The target is the ASCH domain-containing protein from Floricoccus, and the binder is a 90-residue minibinder. Their sequences come first.

Target sequence: MTLILFILNIRNIHALYGLPDELVKLVVEGKKWATSSYHPAYLYENEELPTNKDVNLITDGAGNPIVIAINTYVIIQPYKEVDEKIAQAEGEGDLSLGYWRSVHQAFFENIAREMGTKFSEDDLVVTEYFKVLKVL
Starting design: DDDEKYTEEEVKEKIKEFVKELGYEPVSMDADKDGDILIIKVILPPDIDKDGNVNQYMLLVIIDDFDDEDDEEVEVERELNGKKAKLVFK

Backbone model:
Amino acid sequence: MTLILFILNIRNIHALYGLPDELVKLVVEGKKWATSSYHPAYLYENEELPTNKDVNLITDGAGNPIVIAINTYVIIQPYKEVDEKIAQAEGEGDLSLGYWRSVHQAFFENIAREMGTKFSEDDLVVTEYFKVLKVL
Amino acid sequence: DDDEKYTEEEVKEKIKEFVKELGYEPVSMDADKDGDILIIKVILPPDIDKDGNVNQYMLLVIIDDFDDEDDEEVEVERELNGKKAKLVFK
């Protein structure tokens, strides 16, 4: 008998934005070990920023638990400074920075519009590096 | 079935006692069994931290091969909001 117990804040239980089924599959396959989010959205929602050693439960699009991951490094930097290493770690498309920017600019512009603001390349991006603790 | 040391209901009751030792009554407790693996999700009620923020927690408990009679005592200790609790299967 083995016994594993996680205590998770509900805010750390989430699907990955956009294509949650495809993105969580990349995590399971070891092709994705980072995720990026829009820093102004944290401020707008009055949410705490992610930190090192945060434990997340990543779900599929239907909310089914798929993966438990732990943050290993969190970097907060201007959008314009995101580089190809981050694009590669996010595991999307051809892994290029150009592909990453095309997807994330559209994503961040939609968030900014919903908040009544305008996206800027000077806006901060939160990138969480993580490792898989358990595939469910 | 005759190889199981604990029933699903006995496992849930032990987890409920663990949650109560942490200071909570569970809002919900759901179990899924996939072969020899039992996954239990426990939703705790919302709580207010010292900074006035509302937090809500879920316990995710994963038990594998709970019918192994040669197993030694298994235990896990956790702390939440300054309270400690221990979950033990003998």
């Amino acid at each position: 008998m083995t016994l594993i117990l996680f205590i998770l804040n509900i805010r750390n239980i989430h699907a990955l934005y956009g294509l949650p089924d495809e993105l969580v599959k990349l995590v399971v396959e070891g092709k994705k070990w980072a995720t990026s989010s829009y820093h102004p959205a944290y401020l707008y929602e009055n949410e705490e920023l992610p930190t090192n050693k945060d434990v997340n439960l990543i779900t599929d699009g239907a909310g089914n638990p798929i993966v438990i991951a732990i943050n290993t490094y969190v970097i907060i930097q201007p959008y314009k400074e995101v580089d190809e290493k981050i694009a590669q770690a996010e595991g999307e498309g051809d892994l290029s920075l150009g592909y990453w920017r095309s997807v994330h600019q559209a994503f961040f512009e939609n968030i900014a519009r919903e908040m009544g603001t305008k996206f800027s390349e000077d806006d901060l991006v939160v990138t969480e590096y993580f490792k898989v603790l358990k595939v469910l | 079935d005759d190889d199981e040391k604990y029933t699903e209901e006995e496992v849930k009751e032990k987890i409920k006692e663990f949650v109560k030792e942490l200071g909570y009554e569970p809002v919900s407790m759901d179990a899924d069994k996939d072969g020899d693996i039992l996954i239990i999700k426990v939703i705790l009620p919302p709580d207010i931290d010292k900074d006035g923020n509302v937090n809500q927690y879920m316990l995710l408990v994963i038990i594998d091969d709970f019918d192994d009679e040669d197993d030694e005592e298994v235990e896990v200790e956790r702390e939440l909001n300054g309270k400690k609790a221990k979950l033990v299967f003998k």

The binder's strand 4 lies along the target's first strand and extends its sheet. Backbone hydrogen bonds link the binder's Gln56, Met58, Leu60, Ile62 and Asp64 to the target's Ile10, Leu8, Phe6, Ile4 and Thr2, so the strands run antiparallel. These residues' side chains share one face: Leu60 meets the target's Phe6 and Ile68, while Ile62 meets Lys134 and Leu136. On the other face, Leu59, Val61 and Ile63 join Val74, Val76 and Leu80 of strand 5, Leu87 and Phe89 of strand 6, and Phe18 of helix 1 against the target's Met1, Leu3, Leu5 and Ile7. Arg78 adds a side-chain hydrogen bond to the backbone of the target's Leu5.

Structures and outcomes alike are computed by a prediction model; no experiment has tested them. Each variant is compared with the template, the best design so far, and replaces it only if it comes out ahead.

## Variant 1: strand 4 and a loop

Problem: The binder's Leu60 touches the target's Phe6 and Ile68; Asp71, in a loop, has no steady target contact. What do Leu60→Ala and Asp71→Asn do?

Solution: The pair is predicted to be strongly deleterious, so the template stands. Ala60 keeps its backbone bond to Phe6 but loses both side-chain contacts, and Asn71 still touches nothing steadily. Alanine is probably too small to fill the space.

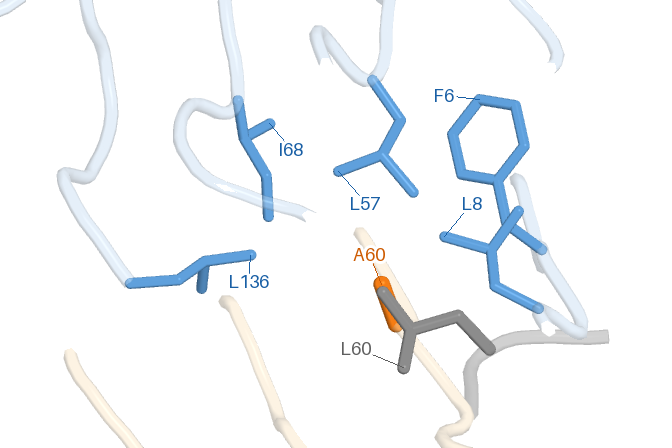
Close-up of Leu60→Ala, old side chain gray, new one orange, with the target's Phe6, Leu8, Leu57, Ile68 and Leu136 in blue. Throughout, dashed lines are the polar contacts of just the one model drawn; the text follows the consensus of the predictions, so the two can differ.

## Variant 2: strands 4 and 5

Problem: Met58 rests against the target's Ile13, and Val76 against Leu3 and Leu5. How do Met58→Asp and Val76→Leu fare together?

Solution: This variant comes out far behind in the prediction. Both new residues keep the old contacts, so a contact list alone does not explain the drop. A likely factor is Asp58's negative charge beside greasy Ile13.

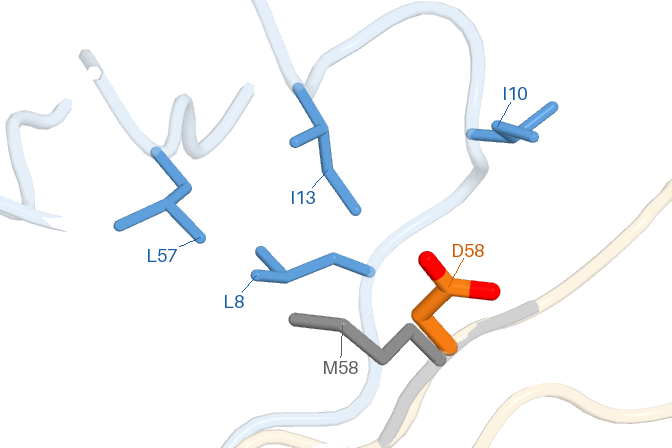
Close-up of Met58→Asp with the target's Leu8, Ile10, Ile13 and Leu57.

## Variant 3: two aromatic side chains

Problem: Take Met58 again, beside the target's Ile13, and Phe66, a loop residue touching Met1. What follows from Met58→Tyr with Phe66→Tyr?

Solution: The substitutions are predicted to weaken binding, plainly though not drastically. Tyr58 holds the same contacts, Tyr66 only grazes Met1, and the binder's Tyr57 loses the target's Asn9. The weaker hold on Met1 may contribute.

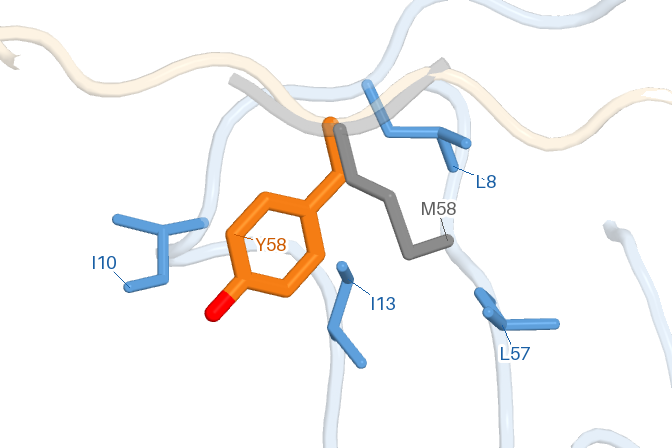
Close-up of Met58→Tyr with the target's Leu8, Ile10, Ile13 and Leu57.

## Variant 4: neighbors on opposite faces

Problem: Leu60 reaches the target's Phe6 and Ile68; Val61, facing the other way, reaches Leu5. What does Leu60→Val with Val61→Ser change?

Solution: A large drop is predicted, and the template stays. Val60 keeps the backbone bond but now touches Pro65 instead of Phe6 and Ile68. Ser61 makes only slight contact with Leu3, Ile4 and Leu5. Smaller or more polar side chains probably cover this greasy surface less well.

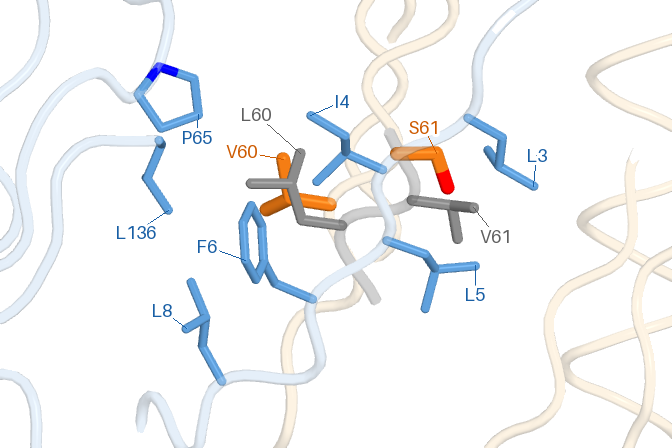
Close-up of Leu60→Val and Val61→Ser with the target's Leu3, Ile4, Leu5, Phe6, Leu8, Pro65 and Leu136.

## Variant 5: two quiet exchanges

Problem: Gln56 pairs with and touches the target's Ile10; Ile62 pairs with Ile4 and touches Lys134 and Leu136. Do Gln56→Ser and Ile62→Leu matter?

Solution: They do: together they are predicted to be strongly deleterious. Yet every one of those contacts remains, backbone bonds included. The contacts offer no explanation, and the pair cannot say which substitution costs more.

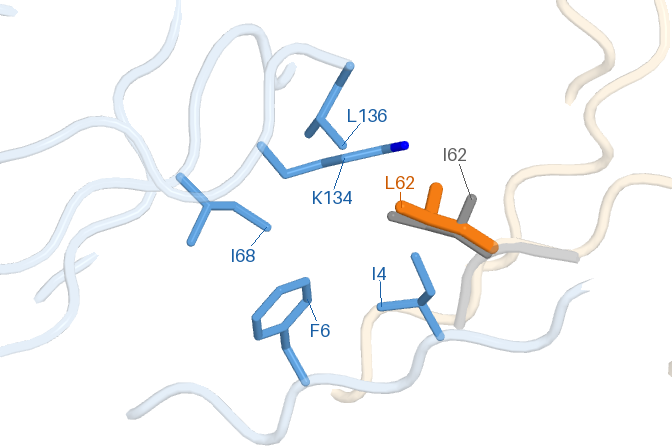
Close-up of Ile62→Leu with the target's Ile4, Phe6, Ile68, Lys134 and Leu136.

## Variant 6: rings on strands 4 and 6

Problem: Met58 sits by the target's Ile13, and Leu87, on strand 6, by Leu3. What if both become aromatic, Met58→Phe and Leu87→Tyr?

Solution: The variant lands far behind the template. The model settles on no reliable placement of the binder, so there are no new contacts to read. The added bulk may fit poorly, but which ring matters more stays open.

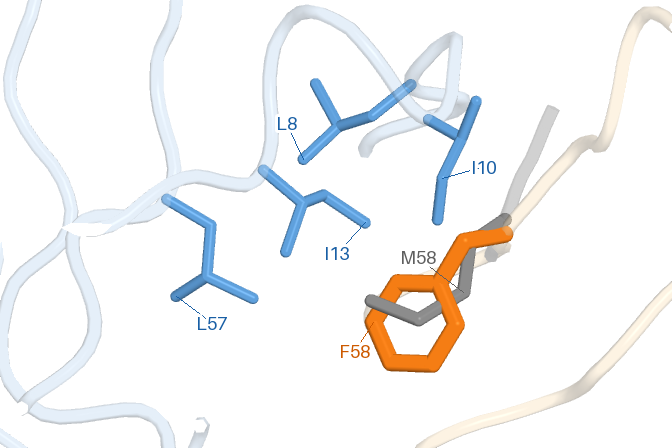
Close-up of Met58→Phe with the target's Leu8, Ile10, Ile13 and Leu57.

## Variant 7: a flexible side chain

Problem: Leu59 lies against the target's Leu5 and Ile7, while loop residue Asp71 has no steady partner. What do Leu59→Met and Asp71→Glu bring?

Solution: This one comes out behind in the prediction, by a moderate margin. Met59 keeps both contacts and Glu71 just brushes Met1. Nothing in these contacts accounts for the loss; methionine's greater flexibility is one possible cost.

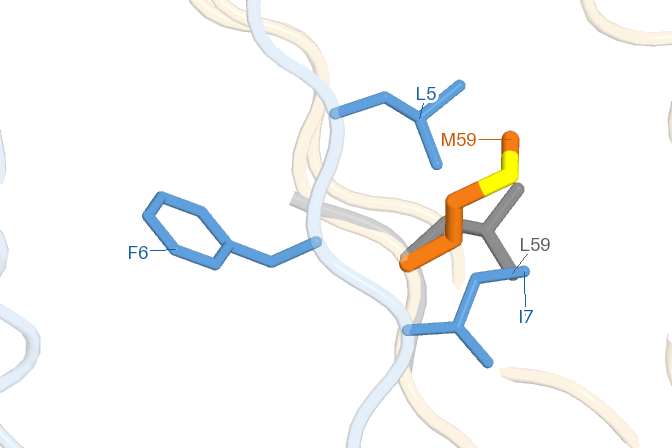
Close-up of Leu59→Met with the target's Leu5, Phe6 and Ile7, the old binder laid onto the new pose.

## Variant 8: a trimmed ring and a new charge

Problem: Tyr57 touches the target's Ile7 and Asn9; Ile62 touches Lys134 and Leu136. What happens with Tyr57→Val and Ile62→Lys?

Solution: Binding is predicted to weaken greatly, and again no dependable pose emerges. One plausible reason is charge: Lys62 would bring a second positive group toward the target's Lys134. The loss of Tyr57's ring could matter too.

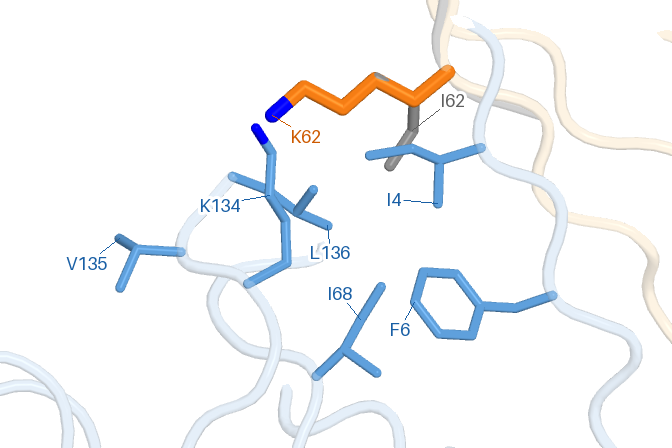
Close-up of Ile62→Lys with the target's Ile4, Phe6, Ile68, Lys134, Val135 and Leu136, the variant laid onto the earlier design's pose.

## Variant 9: a ring and a longer acid

Problem: Leu60 touches the target's Phe6 and Ile68. Asp64 has only its backbone bond to Thr2. What do Leu60→Tyr and Asp64→Glu do?

Solution: The pair is predicted to be beneficial, and both substitutions enter the template. Tyr60 keeps its backbone bond and now touches Leu57 and Leu136; Glu64 gains a salt bridge to Lys134. Asn53 also meets the target's Glu48, though Ile62 lets go of Leu136. A broad ring and a matched charge probably help, in shares that cannot be separated.

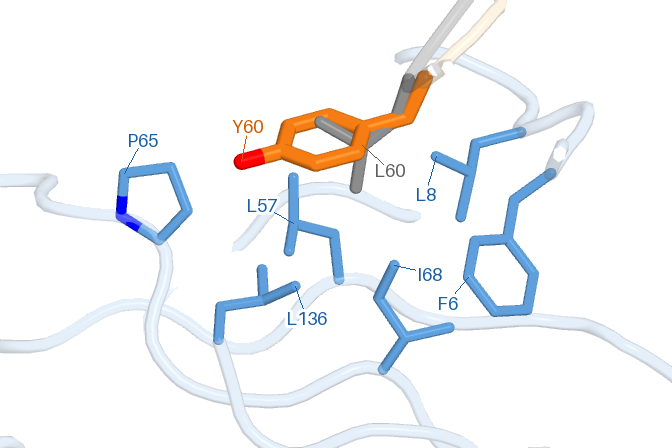
Close-up of Leu60→Tyr with the target's Phe6, Leu8, Leu57, Pro65, Ile68 and Leu136.

## Variant 10: the strand's far end

Problem: In the new template, Ile62 touches the target's Lys134, and Glu64 forms a salt bridge with it. What do Ile62→Ala and Glu64→Gln change?

Solution: They are predicted to be strongly deleterious. Both backbone bonds survive, but neither side chain now holds Lys134, and Asn53 loses the target's Glu48. Met58 gains Ile10. Neutral glutamine cannot form a salt bridge, which likely accounts for part of the loss.

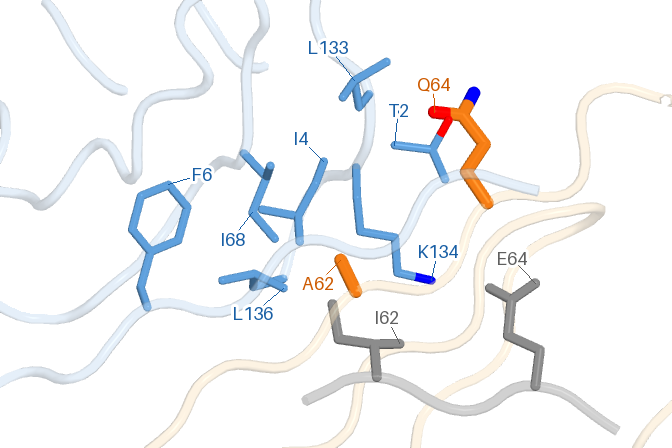
Close-up of Ile62→Ala and Glu64→Gln with the target's Thr2, Ile4, Phe6, Ile68, Leu133, Lys134 and Leu136.

## Variant 11: helix 1 and strand 5

Problem: Phe18 on the helix touches the target's Leu5; Leu80 touches Ile7. How do Phe18→Leu and Leu80→Met rank?

Solution: Far behind the template. Leu18 only skims Leu5, while Met80 keeps Ile7. Elsewhere, Tyr60 and Ile62 gain Phe6 and Ile62 gains Leu136, but Tyr60 loses Leu136, Ile43 loses Ile10 and Asn53 no longer rests on Glu48. The smaller side chain at 18 probably reaches Leu5 less well.

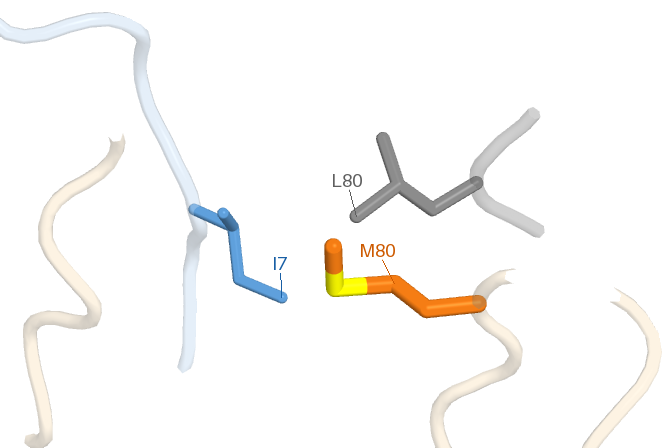
Close-up of Leu80→Met with the target's Ile7.

## Variant 12: branched and charged

Problem: Tyr60 touches the target's Leu57 and Leu136; Ile62 touches Lys134. What comes of Tyr60→Ile with Ile62→Lys?

Solution: The variant is predicted to bind much more weakly. Ile60 keeps Leu57 but loses Leu136. Lys62 gains a side-chain hydrogen bond to the backbone of Val135, yet sits close to Lys134, and Asn53 loses Glu48. Repulsion between the two lysines probably outweighs the new bond.

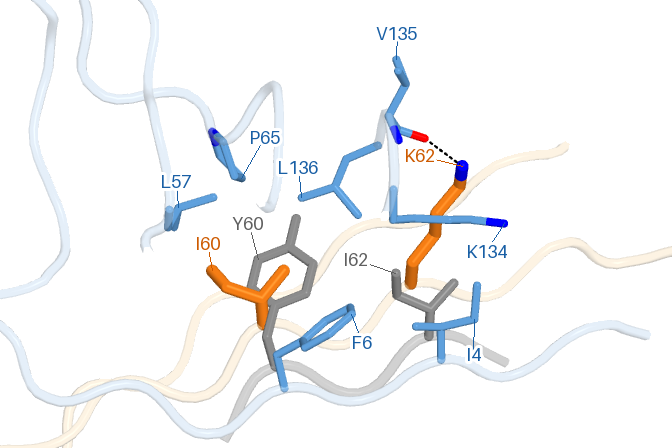
Close-up of Tyr60→Ile and Ile62→Lys with the target's Ile4, Phe6, Leu57, Pro65, Lys134, Val135 and Leu136.

## Variant 13: an acid and a glycine

Problem: Tyr60 still covers the target's Leu57 and Leu136, and Leu80 covers Ile7. What do Tyr60→Glu and Leu80→Gly do?

Solution: A large loss is predicted, with no trustworthy pose from which to read contacts. Likely, a charge at 60 suits greasy neighbors badly, and glycine has no side chain to offer Ile7.

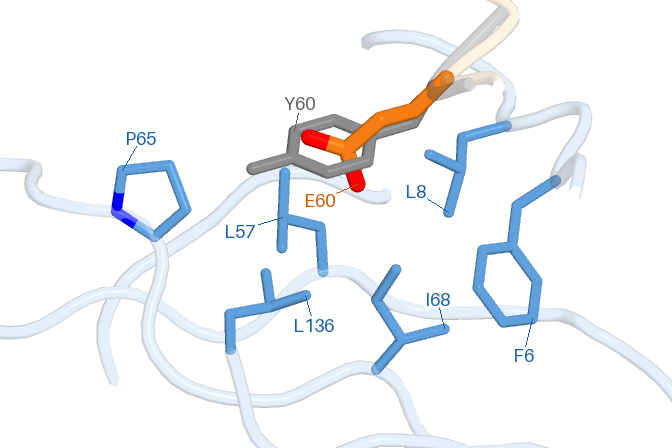
Close-up of Tyr60→Glu with the target's Phe6, Leu8, Leu57, Pro65, Ile68 and Leu136, the variant laid onto the earlier design's pose.

## Variant 14: polar and bare

Problem: Met58 touches the target's Ile13, and Glu64 bridges to Lys134. What follows from Met58→Asn and Glu64→Gly?

Solution: The variant falls far behind. Asn58 retains its contacts and Gly64 its backbone bond, but the salt bridge is gone. Tyr60 gains Leu8, while Ile43 loses Ile10 and Asn53 its hydrogen bond to Glu48. Losing the charge pair is a probable cost, perhaps alongside polar Asn58 near Ile13.

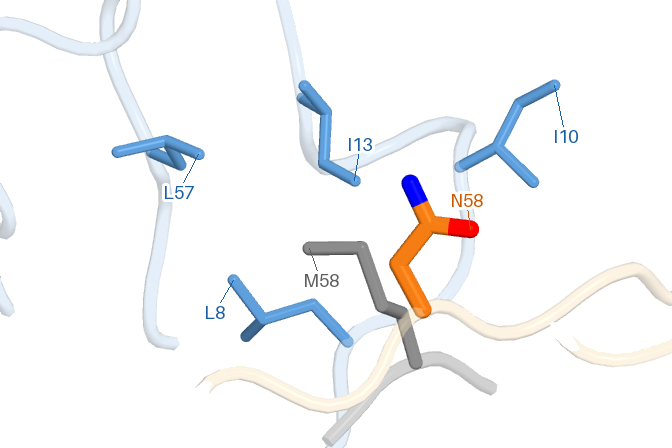
Close-up of Met58→Asn with the target's Leu8, Ile10, Ile13 and Leu57.

## Variant 15: a loop ring and a fuller branch

Problem: Tyr6, in a loop, has no steady target contact; Val61 touches the target's Leu5. What do Tyr6→Trp and Val61→Ile do?

Solution: This variant comes out ahead in the prediction, and both substitutions join the template. Trp6 lightly meets Met1, and Ile61 stays on Leu5, although Leu59 gives Leu5 up. Isoleucine's extra greasy surface may help, but the two contributions are not isolated.

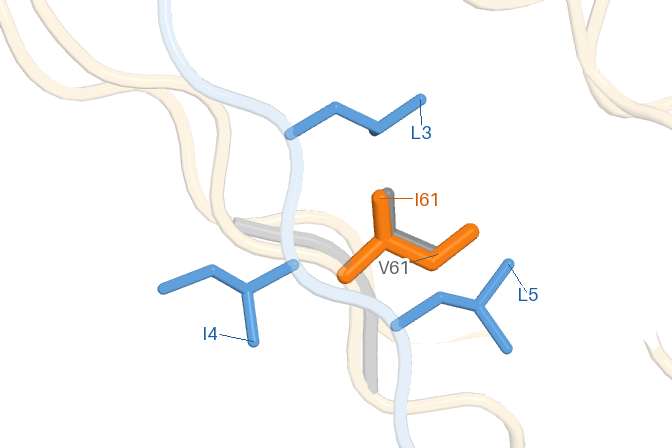
Close-up of Val61→Ile with the target's Leu3, Ile4 and Leu5.

## Variant 16: acid to greasy

Problem: Glu64 now holds the target's Thr2 through hydrogen bonds and Lys134 through a salt bridge; Leu87 touches Leu3. What do Glu64→Val and Leu87→Ile change?

Solution: The change is predicted to be severely deleterious. The whole binder shifts: Val64 makes a backbone hydrogen bond to Asn9 and touches the target's Ile10 and Val55, while Ile87 meets Phe6. Valine cannot pair with Lys134, which may help explain why the old placement is abandoned.

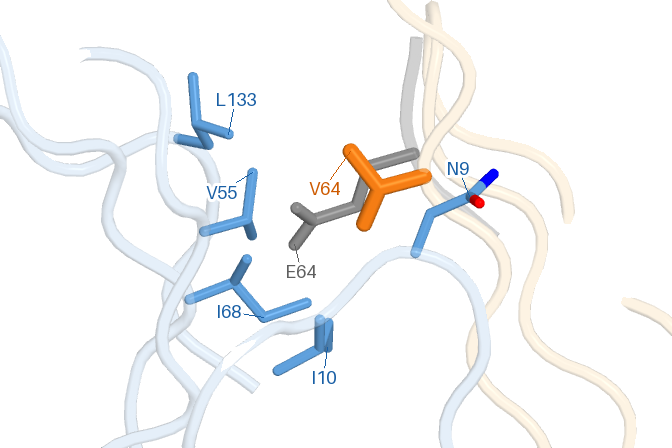
Close-up of Glu64→Val with the target's Asn9, Ile10, Val55, Ile68 and Leu133, the old binder laid onto the new pose.

## Variant 17: phenylalanine beside leucine

Problem: Met58 touches the target's Ile13 and Ile61 touches Leu5. How does Met58→Phe with Ile61→Leu compare?

Solution: It ranks behind, plainly but not by a large margin. Phe58 adds Ile10 to Ile13, Leu61 keeps Leu5, and Leu59 and Ile62 gain greasy contacts. Against that, Ile43 loses Ile10 and Asn53 its hydrogen bond to Glu48. The added contacts evidently do not compensate, and the list does not show why.

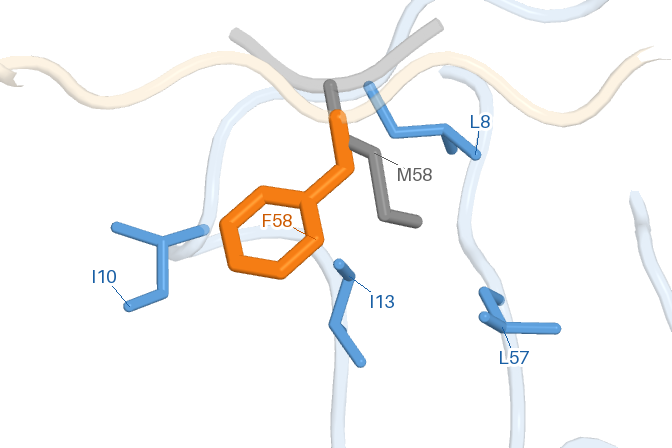
Close-up of Met58→Phe with the target's Leu8, Ile10, Ile13 and Leu57.

## Variant 18: an amide on strand 4

Problem: Tyr60 now touches the target's Leu8, Leu57, Ile68 and Leu136; Glu75, on strand 5, grazes Leu3. What do Tyr60→Gln and Glu75→Met do?

Solution: Binding is predicted to weaken sharply. Gln60 keeps only its backbone bond to Phe6, and Met75 touches Leu3 as lightly as before. Ile62 gains Leu136, but Ile43 loses Ile10. Glutamine, polar and without a ring, is probably a poor match for the greasy pocket.

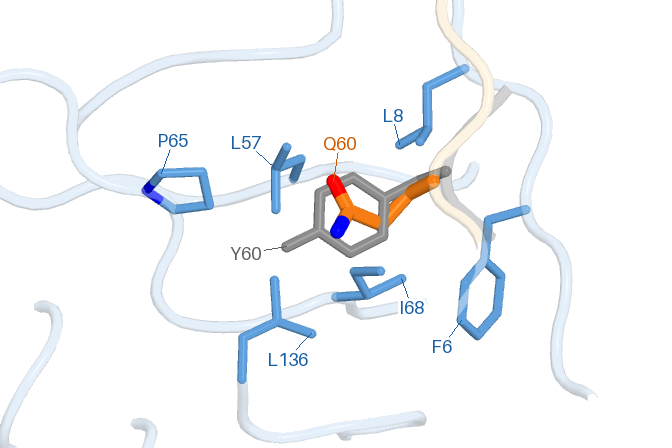
Close-up of Tyr60→Gln with the target's Phe6, Leu8, Leu57, Pro65, Ile68 and Leu136.

## The design that remains

The best-ranked design is the template from variant 15: the starting design plus Leu60→Tyr, Asp64→Glu, Tyr6→Trp and Val61→Ile.

Final design: DDDEKWTEEEVKEKIKEFVKELGYEPVSMDADKDGDILIIKVILPPDIDKDGNVNQYMLYIIIEDFDDEDDEEVEVERELNGKKAKLVFK

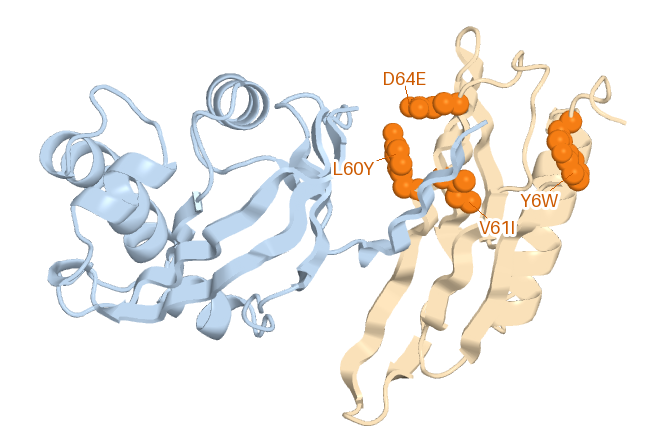
The whole final complex, target pale blue and binder pale orange, with the side chains that differ from the start as orange spheres.

## What this target wants

The predictions favor a binder strand that pairs with the target's Thr2 to Ile10 and carries greasy side chains on both faces. Backbone pairing alone is not enough: many variants keep it and still fall behind.

At 60, they favor tyrosine, broad enough to cover Leu57, Ile68 and Leu136; alanine, valine, isoleucine, glutamine and glutamate all sit in losing variants. At 64, they favor glutamate, whose charge matches Lys134; glutamine, glycine and valine give that up. At 62, isoleucine is the safest choice, and lysine places like charge near Lys134. At 58, methionine outlasts aspartate, asparagine, tyrosine and phenylalanine, so neither polarity nor a ring is favored beside Ile13. At 61, isoleucine appears in a winning pair, while serine and leucine appear in losing ones.

Around these, keep Leu59, Leu80, Leu87 and Phe18 against the target's Leu3, Leu5 and Ile7. Avoid shrinking or charging the greasy center, and do not trust added contacts alone. Since every variant combines two substitutions, each lesson about a single position remains an inference.